# Side-chain changes in a minibinder against human COX assembly mitochondrial protein homolog

The binder covers a mostly helical surface of human COX assembly mitochondrial protein homolog, where aromatic and aliphatic side chains lie among lysines and arginines. It is a 63-residue minibinder that meets this surface with its second and third helices. All structures and binding outcomes described here are computed, and would need experiments to confirm them.

Target sequence: ALDPADQHLRHVEKDVLIPKIMREKAKERCSEQVQDFTKCCKNSGVLMVVKCRKENSALKECLTAYYNDPAFYEECKMEYLKEREEFRKTGIPTKKRLQKLPTSM

Starting binder sequence: SEFIKKIKKKVKGMTLDEAIEFAIEVIQEILLKAGNSREAQELTDEVWEIIIAEAVKKEEKNN

Structure prediction before any mutation:
């Protein structure tokens, strides 16, 4: 039988909480690209937009590959559900992510 | 646009290091929400440029 929690994700879970985990995890998975981009930007100063285009492209390609991967989405969803289950059992929230909402669009 | 104005406002108080981190976060939001579209890619380039221009403007004043 299907897990009822998987069938009944709330609006905020689908649109805010799981996406936040996806961004955190993708940044971890692409840590080399993040590091290269950050180092290039710090070293280039005002010229970073010109000098660091390759690093920017590499970072975006790495992140996009994860964001388009259904297995990555499922991994992040399962991590969220595990955190939700732990909160249900203990009453202790793990919700630093709610306090750190992304800049809106 | 209103999105760009919000970005500029948030960057005004940032150091260059903070602006770089902020740029990464905004790029991630755009790519995740808009996916692999050409428009999303172009917007990330535009946002990166804007964030850096605002941060550099502050750093030049402090030099």
């Amino acid at each position: 039988a299907l897990d009822p929690a998987d069938q009944h994700l709330r609006h905020v879970e689908k649109d805010v909480l799981i996406p936040k985990i996806m961004r955190e995890k993708a940044k971890e998975r692409c840590s080399e690209q993040v590091q290269d981009f950050t180092k290039c930007c710090k070293n280039s100063g005002v010229l970073m937009v010109v000098k660091c285009r390759k690093e920017n492209s590499a970072l975006k390609e790495c992140l996009t590959a994860y964001y388009n991967d259904p297995a990555f989405y499922e991994e992040c969803k399962m991590e969220y559900l595990k955190e939700r289950e732990e909160f249900r059992k203990t009453g202790i929230p793990t919700k630093k992510r709610l306090q750190k909402l992304p800049t809106s669009m | 646009s209103e999105f760009i104005k919000k970005i500029k406002k948030k960057v005004k108080g940032m150091t260059l290091d903070e602006a770089i981190e902020f740029a990464i976060e905004v790029i991630q939001e755009i790519l995740l929400k808009a996916g692999n579209s050409r428009e999303a890619q172009e917007l990330t380039d535009e946002v990166w440029e804007i964030i850096i221009a605002e941060a550099v403007k502050k750093e030049e004043k402090n030099n």

## Asp17Trp

Our model suggests that Asp17Trp does not affect recognition of the target. On binder helix 2, Asp17 only grazes target Lys42, whereas tryptophan rests against it. The added contact brings no evident benefit, and the starting design is kept.

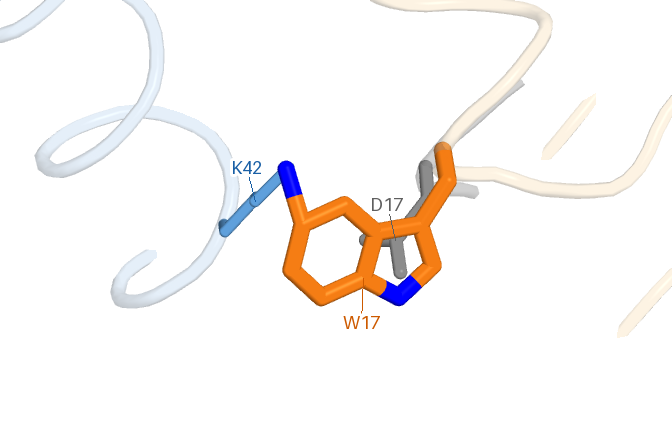
Asp17Trp beside target Lys42, with the old side chain in gray, the new one in orange and the target in blue. Dashes in these pictures mark polar contacts in a single prediction; the description keeps to bonds found in a majority of the models.

## Lys6Asn

Lys6Asn is evaluated for its effect on binding, and the prediction is neutral. Neither residue at this helix 1 position keeps a steady contact with the target, which probably explains why the charge is dispensable. Lys6 stays.

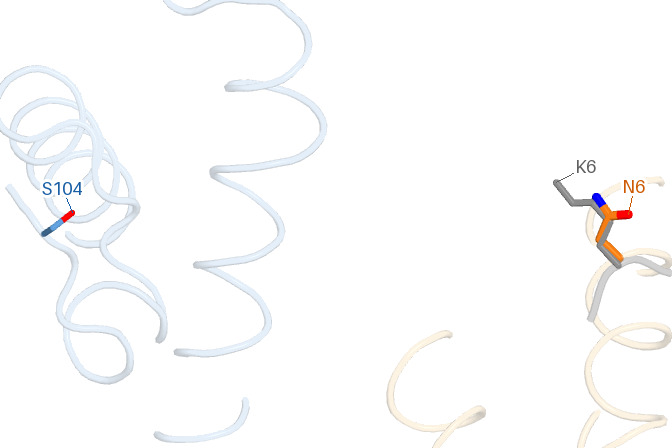
Lys6Asn, shown with target Ser104.

## Trp48Phe

Introduced into the starting design, Trp48Phe is predicted to preserve binding. From binder helix 3, tryptophan lies against target Phe37, Cys41, Met48, Val49, Cys52 and Asn56. Phenylalanine keeps only Phe37, Cys41 and Met48 of that patch, so a smaller aromatic ring appears sufficient. The mutation is not adopted in this candidate.

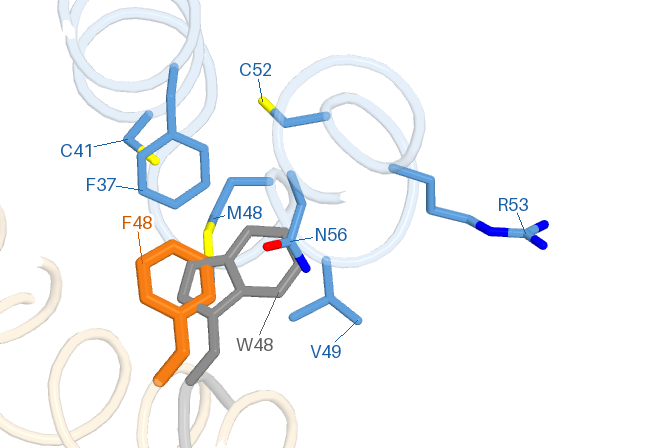
Trp48Phe among target Phe37, Cys41, Met48, Val49, Cys52 and Asn56.

## Val56Ala

The Val56Ala candidate is set against the starting design, and its predicted binding is superior. Valine on binder helix 3 presses against target loop residue Val46, which alanine hardly reaches. Meanwhile, binder Leu16 gains contact with target Gly45, and binder Ile20 with target Met48. The smaller, helix-favoring side chain may let the binder settle closer around this loop. This candidate becomes the best design so far.

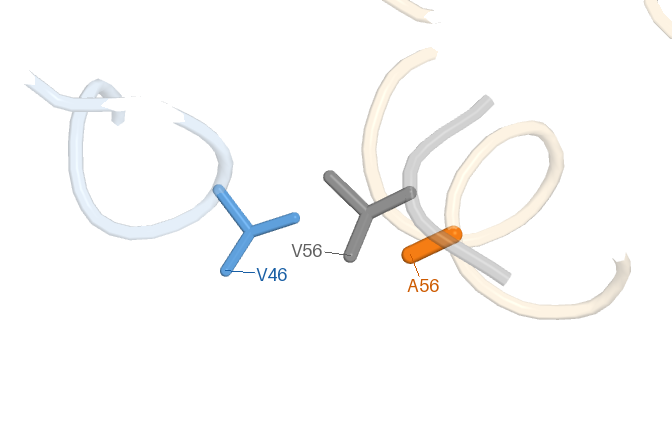
Val56Ala beside target Val46.

## Trp48Phe with Ala56 in place

Our model suggests that Trp48Phe leaves recognition unchanged in this background too. The ring retains target Phe37, Met48 and Val49 while giving up Cys52 and Asn56, and binder Glu25 gains a salt bridge to target Lys27. Either aromatic residue seems to serve, and Trp48 stays.

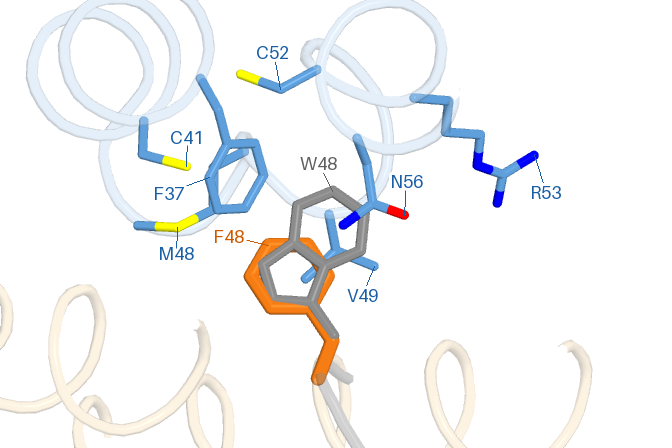
Trp48Phe with target Phe37, Met48, Val49, Cys52 and Asn56.

## Trp48Lys

For Trp48Lys, the predicted effect on binding is unfavorable. Lysine still reaches target Phe37, Met48 and Asn56 but loses Val49 and Cys52, and binder Leu16 and Ile20 come away from target Met48. A flexible, charged side chain is probably a poor substitute for a ring in this largely nonpolar patch. New polar contacts elsewhere, including a salt bridge from binder Asp17 to target Lys42, do not compensate, and the mutation is dropped.

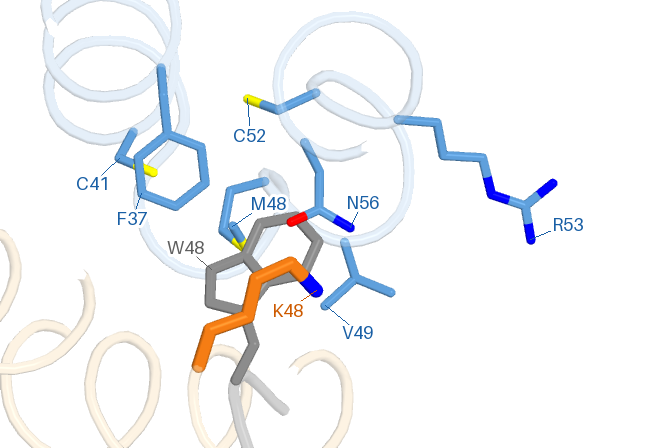
Trp48Lys with target Phe37, Met48, Val49, Cys52 and Asn56.

## Ala23Asn, Gln41His, Trp48Phe and Glu59Met

Built into the best design so far, Ala23Asn, Gln41His, Trp48Phe and Glu59Met are predicted to tighten binding. Previously unengaged binder positions join the interface: Asn23 on helix 2 touches target Phe37 and hydrogen-bonds to target Asn56, while Met59 on helix 3 meets target Gly45. Binder His41 keeps the backbone hydrogen bond to target Lys60 but loses glutamine's bond to target Thr64. Binder Phe48 lies against target Phe37, Val49, Arg53 and Asn56.

Since Trp48Phe alone is neutral, the gain plausibly involves the other mutations, though none can be singled out. All four are carried forward.

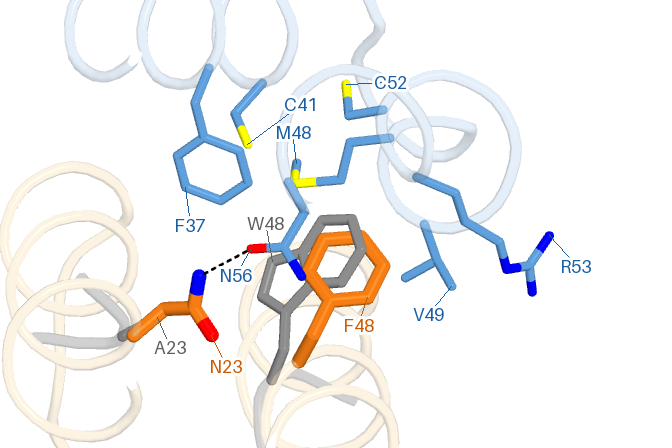
Trp48Phe and Ala23Asn with target Phe37, Val49, Arg53 and Asn56.

## Glu21Asp

The Glu21Asp candidate is indistinguishable from the best design so far in predicted binding. Glutamate on binder helix 2 forms a salt bridge with target Lys27, which the shorter aspartate does not maintain. The pair seems to contribute little, as is common when water competes for the charges. Glu21 is retained.

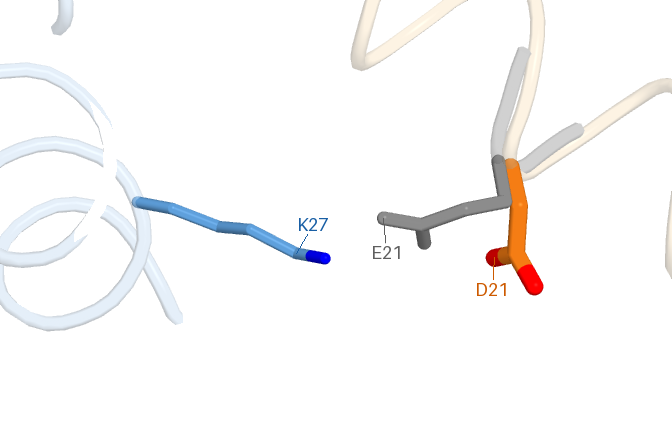
Glu21Asp, shown with target Lys27.

## Asn23Gln, Gln28Gly, His41Asn and Phe48Leu

Our model suggests that Asn23Gln, Gln28Gly, His41Asn and Phe48Leu together severely hinder recognition. Gln28 on binder helix 2 hydrogen-bonds to target Tyr67 and the backbone of target Arg23, and glycine has no side chain to do either. Binder Gln23 loses the hydrogen bond to target Asn56, and binder Asn41 the one to target Lys60. Binder Leu48 keeps target Phe37 and Asn56 but not Val49 or Arg53. Glycine may also destabilize the helix, but the loss cannot be assigned to one mutation. The set is discarded.

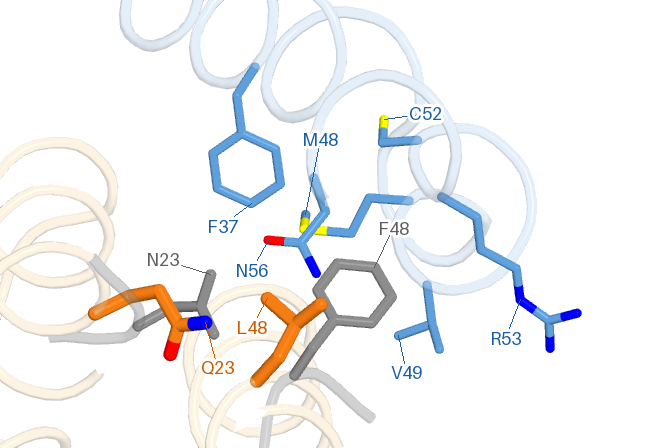
Phe48Leu and Asn23Gln with target Phe37, Val49, Arg53 and Asn56.

## Thr44Ala

Thr44Ala is assessed for its effect on binding, and the computed call is neutral. Threonine on binder helix 3 leans on target Lys60 and hydrogen-bonds to it, whereas alanine only brushes it. Other binder contacts with that lysine, such as the Asp45 salt bridge, may make the hydroxyl redundant. Thr44 stays.

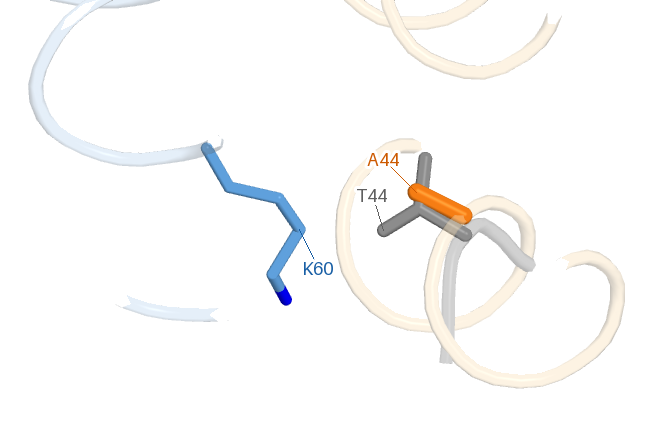
Thr44Ala beside target Lys60.

## Leu31Glu, Phe48Ile, Ala53Ile and Met59Glu

Placed in the best design so far, Leu31Glu, Phe48Ile, Ala53Ile and Met59Glu are predicted to loosen binding greatly. On binder helix 2, Glu31 loses leucine's contact with target Leu63. On helix 3, Ile48 holds only target Asn56, and Glu59 leaves target Gly45, although Ile53 gains packing against target Val49. A charge at a nonpolar contact and the loss of the aromatic ring are both plausible causes, which this candidate cannot separate. None of the mutations is kept.

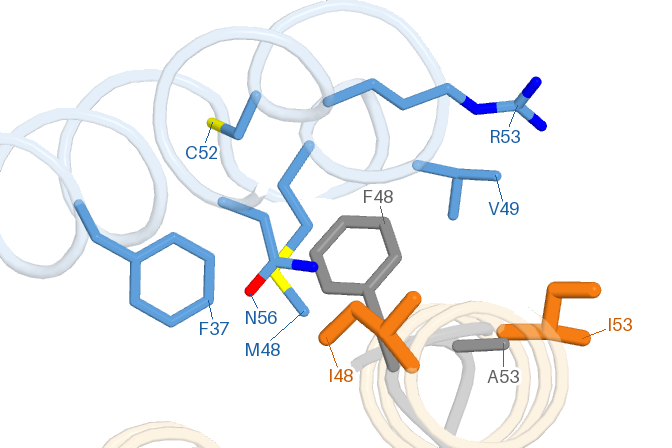
Phe48Ile and Ala53Ile with target Phe37, Val49, Arg53 and Asn56.

## Ile24Trp, Ile27Met, Leu32Glu and Met59Asn

The candidate carrying Ile24Trp, Ile27Met, Leu32Glu and Met59Asn is set against the best design so far, and its modelled binding is inferior. On binder helix 2, Trp24 trades target Phe37 for Val34, Leu59 and Leu63, and Met27 adds target Lys60. Binder Glu32 forms a salt bridge with target Arg23 but gives up leucine's packing against target Pro19 and Met22. Binder Asn59 scarcely reaches target Gly45.

Binder Gln28 also loses its hydrogen bond to the target backbone, so the new contacts may come at the expense of a better existing fit. The set is not adopted.

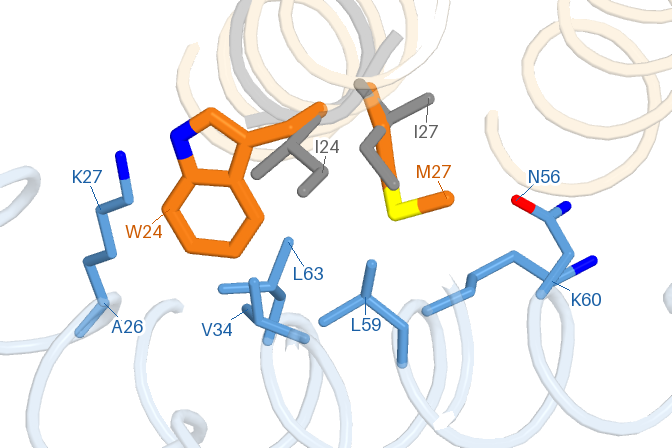
Ile24Trp and Ile27Met with target Lys27, Val34, Leu59, Lys60 and Leu63.

## Asn36Ala

Our model suggests that Asn36Ala has no appreciable effect on recognition. Asparagine, in the loop between binder helices 2 and 3, rests on target Thr64, while alanine only skims target Thr64 and Asn68. This loop contact appears to matter little, and Asn36 stays.

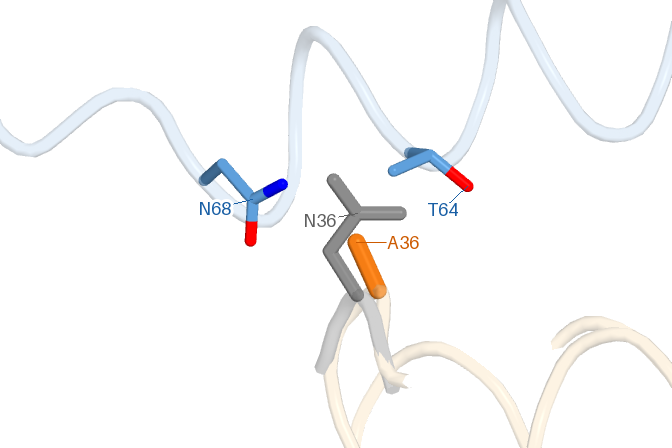
Asn36Ala with target Thr64 and Asn68.

## Ile52Phe

Ile52Phe is evaluated for binding, and the prediction is slightly unfavorable. Isoleucine on binder helix 3 contacts target Phe37, Met48 and Val49. Phenylalanine keeps these and adds target Cys41, while binder Ala56 loses target Met48. The rigid ring may be a little too bulky here, although the contacts alone do not explain the decline. The mutation is dropped.

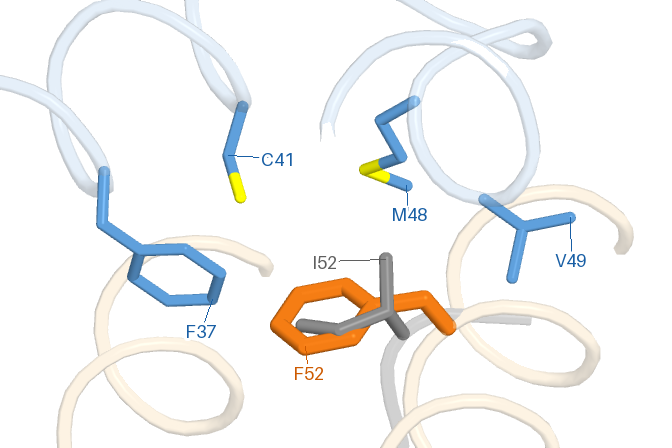
Ile52Phe among target Phe37, Cys41, Met48 and Val49.

## Glu29Trp

Introduced into the best design so far, Glu29Trp is expected to preserve binding. Both residues on binder helix 2 touch target Arg23, and tryptophan also reaches Leu101 and Pro102 near the target's C-terminus. Binder Phe3 and Lys10 gain contacts with that end as well. The segment may be too mobile to reward them, and Glu29 is retained.

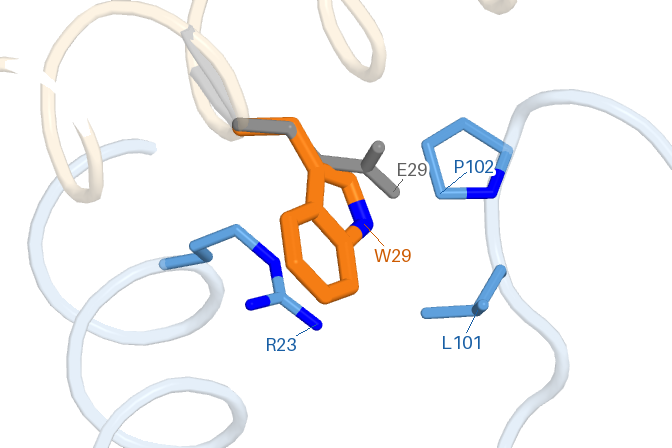
Glu29Trp with target Arg23, Leu101 and Pro102.

## Ile27Thr, Gln28Glu, Ala56Val and Met59Ala

Compared with the best design so far, the candidate with Ile27Thr, Gln28Glu, Ala56Val and Met59Ala is probably inferior in predicted binding. Binder Thr27 touches target Lys60 in place of the nonpolar Leu59 and Leu63. Binder Glu28 forms a salt bridge with target Arg23 but loses the hydrogen bonds to that residue's backbone and to target Tyr67; unlike an amide, a carboxylate has no hydrogen to donate. Binder Ala59 loses target Gly45, and binder Val56 reverses an earlier favorable mutation while touching the same target residues as alanine. Any of these could contribute, and the set is left out.

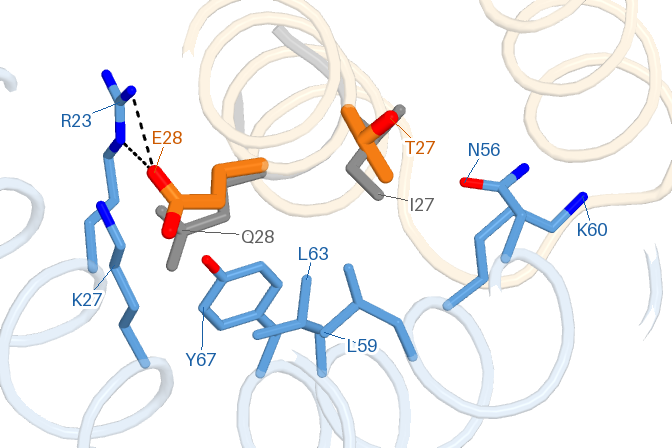
Gln28Glu and Ile27Thr with target Arg23, Leu59, Lys60, Leu63 and Tyr67.

## Ile52Met

Our model suggests that Ile52Met slightly enhances recognition. Methionine keeps target Met48 and adds Cys41, but gives up target Phe37 and Val49. Phenylalanine at this position also reaches target Cys41 and fares slightly worse than isoleucine, so that contact alone cannot explain the gain. A flexible, unbranched chain may simply fit with less strain. This candidate becomes the best design so far.

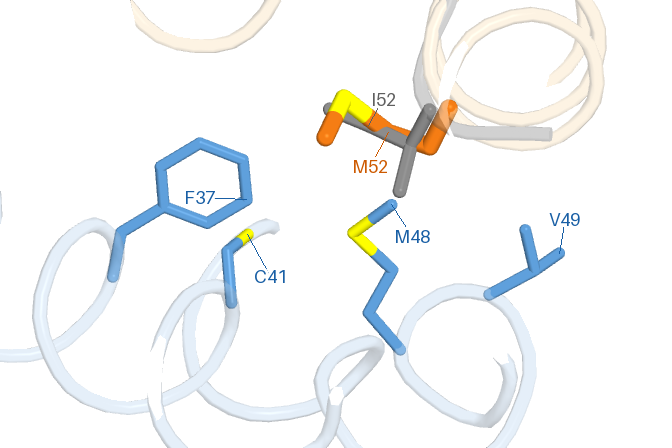
Ile52Met among target Phe37, Cys41, Met48 and Val49.

## Asn36Ala with Met52 in place

Asn36Ala is evaluated in the new background, and the predicted effect on binding is again neutral. The binder loop loses most of its contact with target Thr64, while binder Phe48 gains target Cys52. The asparagine again seems dispensable, but removing it offers no advantage, so it stays.

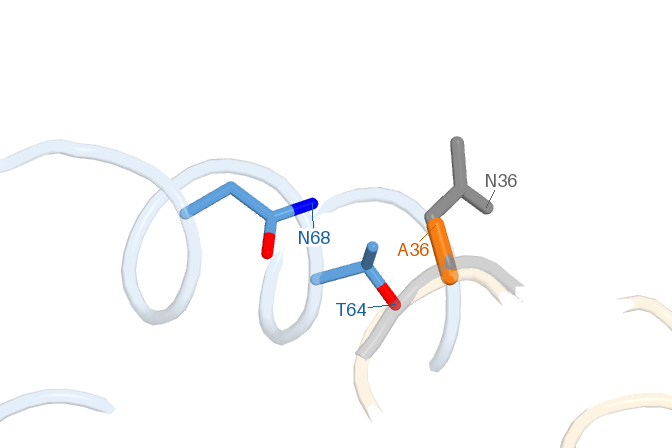
Asn36Ala beside target Thr64 and Asn68.

## The resulting design

The best design overall carries Ala23Asn, Gln41His, Trp48Phe, Ile52Met, Val56Ala and Glu59Met. Its predicted binding is far better than that of the starting design, and its interface is modelled with confidence.

Final binder sequence: SEFIKKIKKKVKGMTLDEAIEFNIEVIQEILLKAGNSREAHELTDEVFEIIMAEAAKKMEKNN

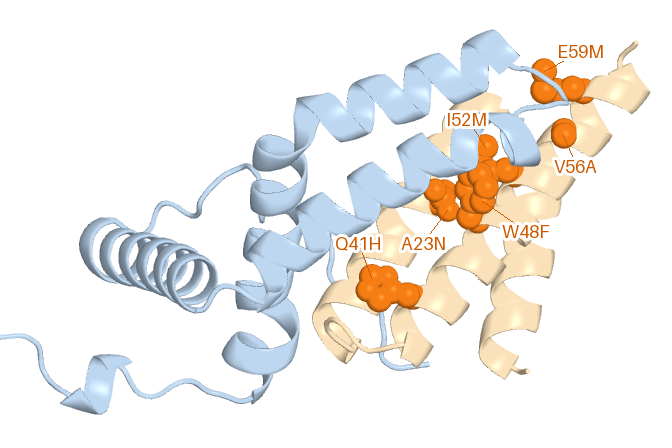
The whole final complex, with the target in pale blue, the binder in pale orange and the side chains that differ from the start as orange spheres.

## What this target wants from a binder

On binder helix 2, the predictions favor a stripe of aliphatic side chains. Ile20 and Ile24 cover target Phe37, Ile27 and Leu31 cover target Leu63, and Leu32 meets target Pro19, Met22 and Tyr67. Neutral amides supply hydrogen bonds along this stripe, from binder Asn23 to target Asn56 and from binder Gln28 to target Tyr67 and the Arg23 backbone. These preferences rest on modelled contacts and combined mutations, so the weight of each position is uncertain.

On binder helix 3, single mutations give firmer guidance. The predictions favor an aromatic ring at position 48, a small alanine at 56 and, by a slight margin, a flexible methionine at 52. Binder Met59 extends the interface to target Gly45, though its benefit is never isolated, and binder Asp45 and Glu49 pair with target Lys60 and Arg53, respectively.

The predictions disfavor lysine at binder position 48 and, mildly, phenylalanine at 52. They also argue against combinations that put glutamate at 31 or 32, replace Gln28, or exchange the ring at 48 for an aliphatic chain. Tryptophan at binder position 17 or 29 adds contact without predicted benefit, and shortening binder Glu21, Asn36 or Thr44 costs little. Overall, the predictions favor a close fit around the target's nonpolar patches over extra contacts at the edges.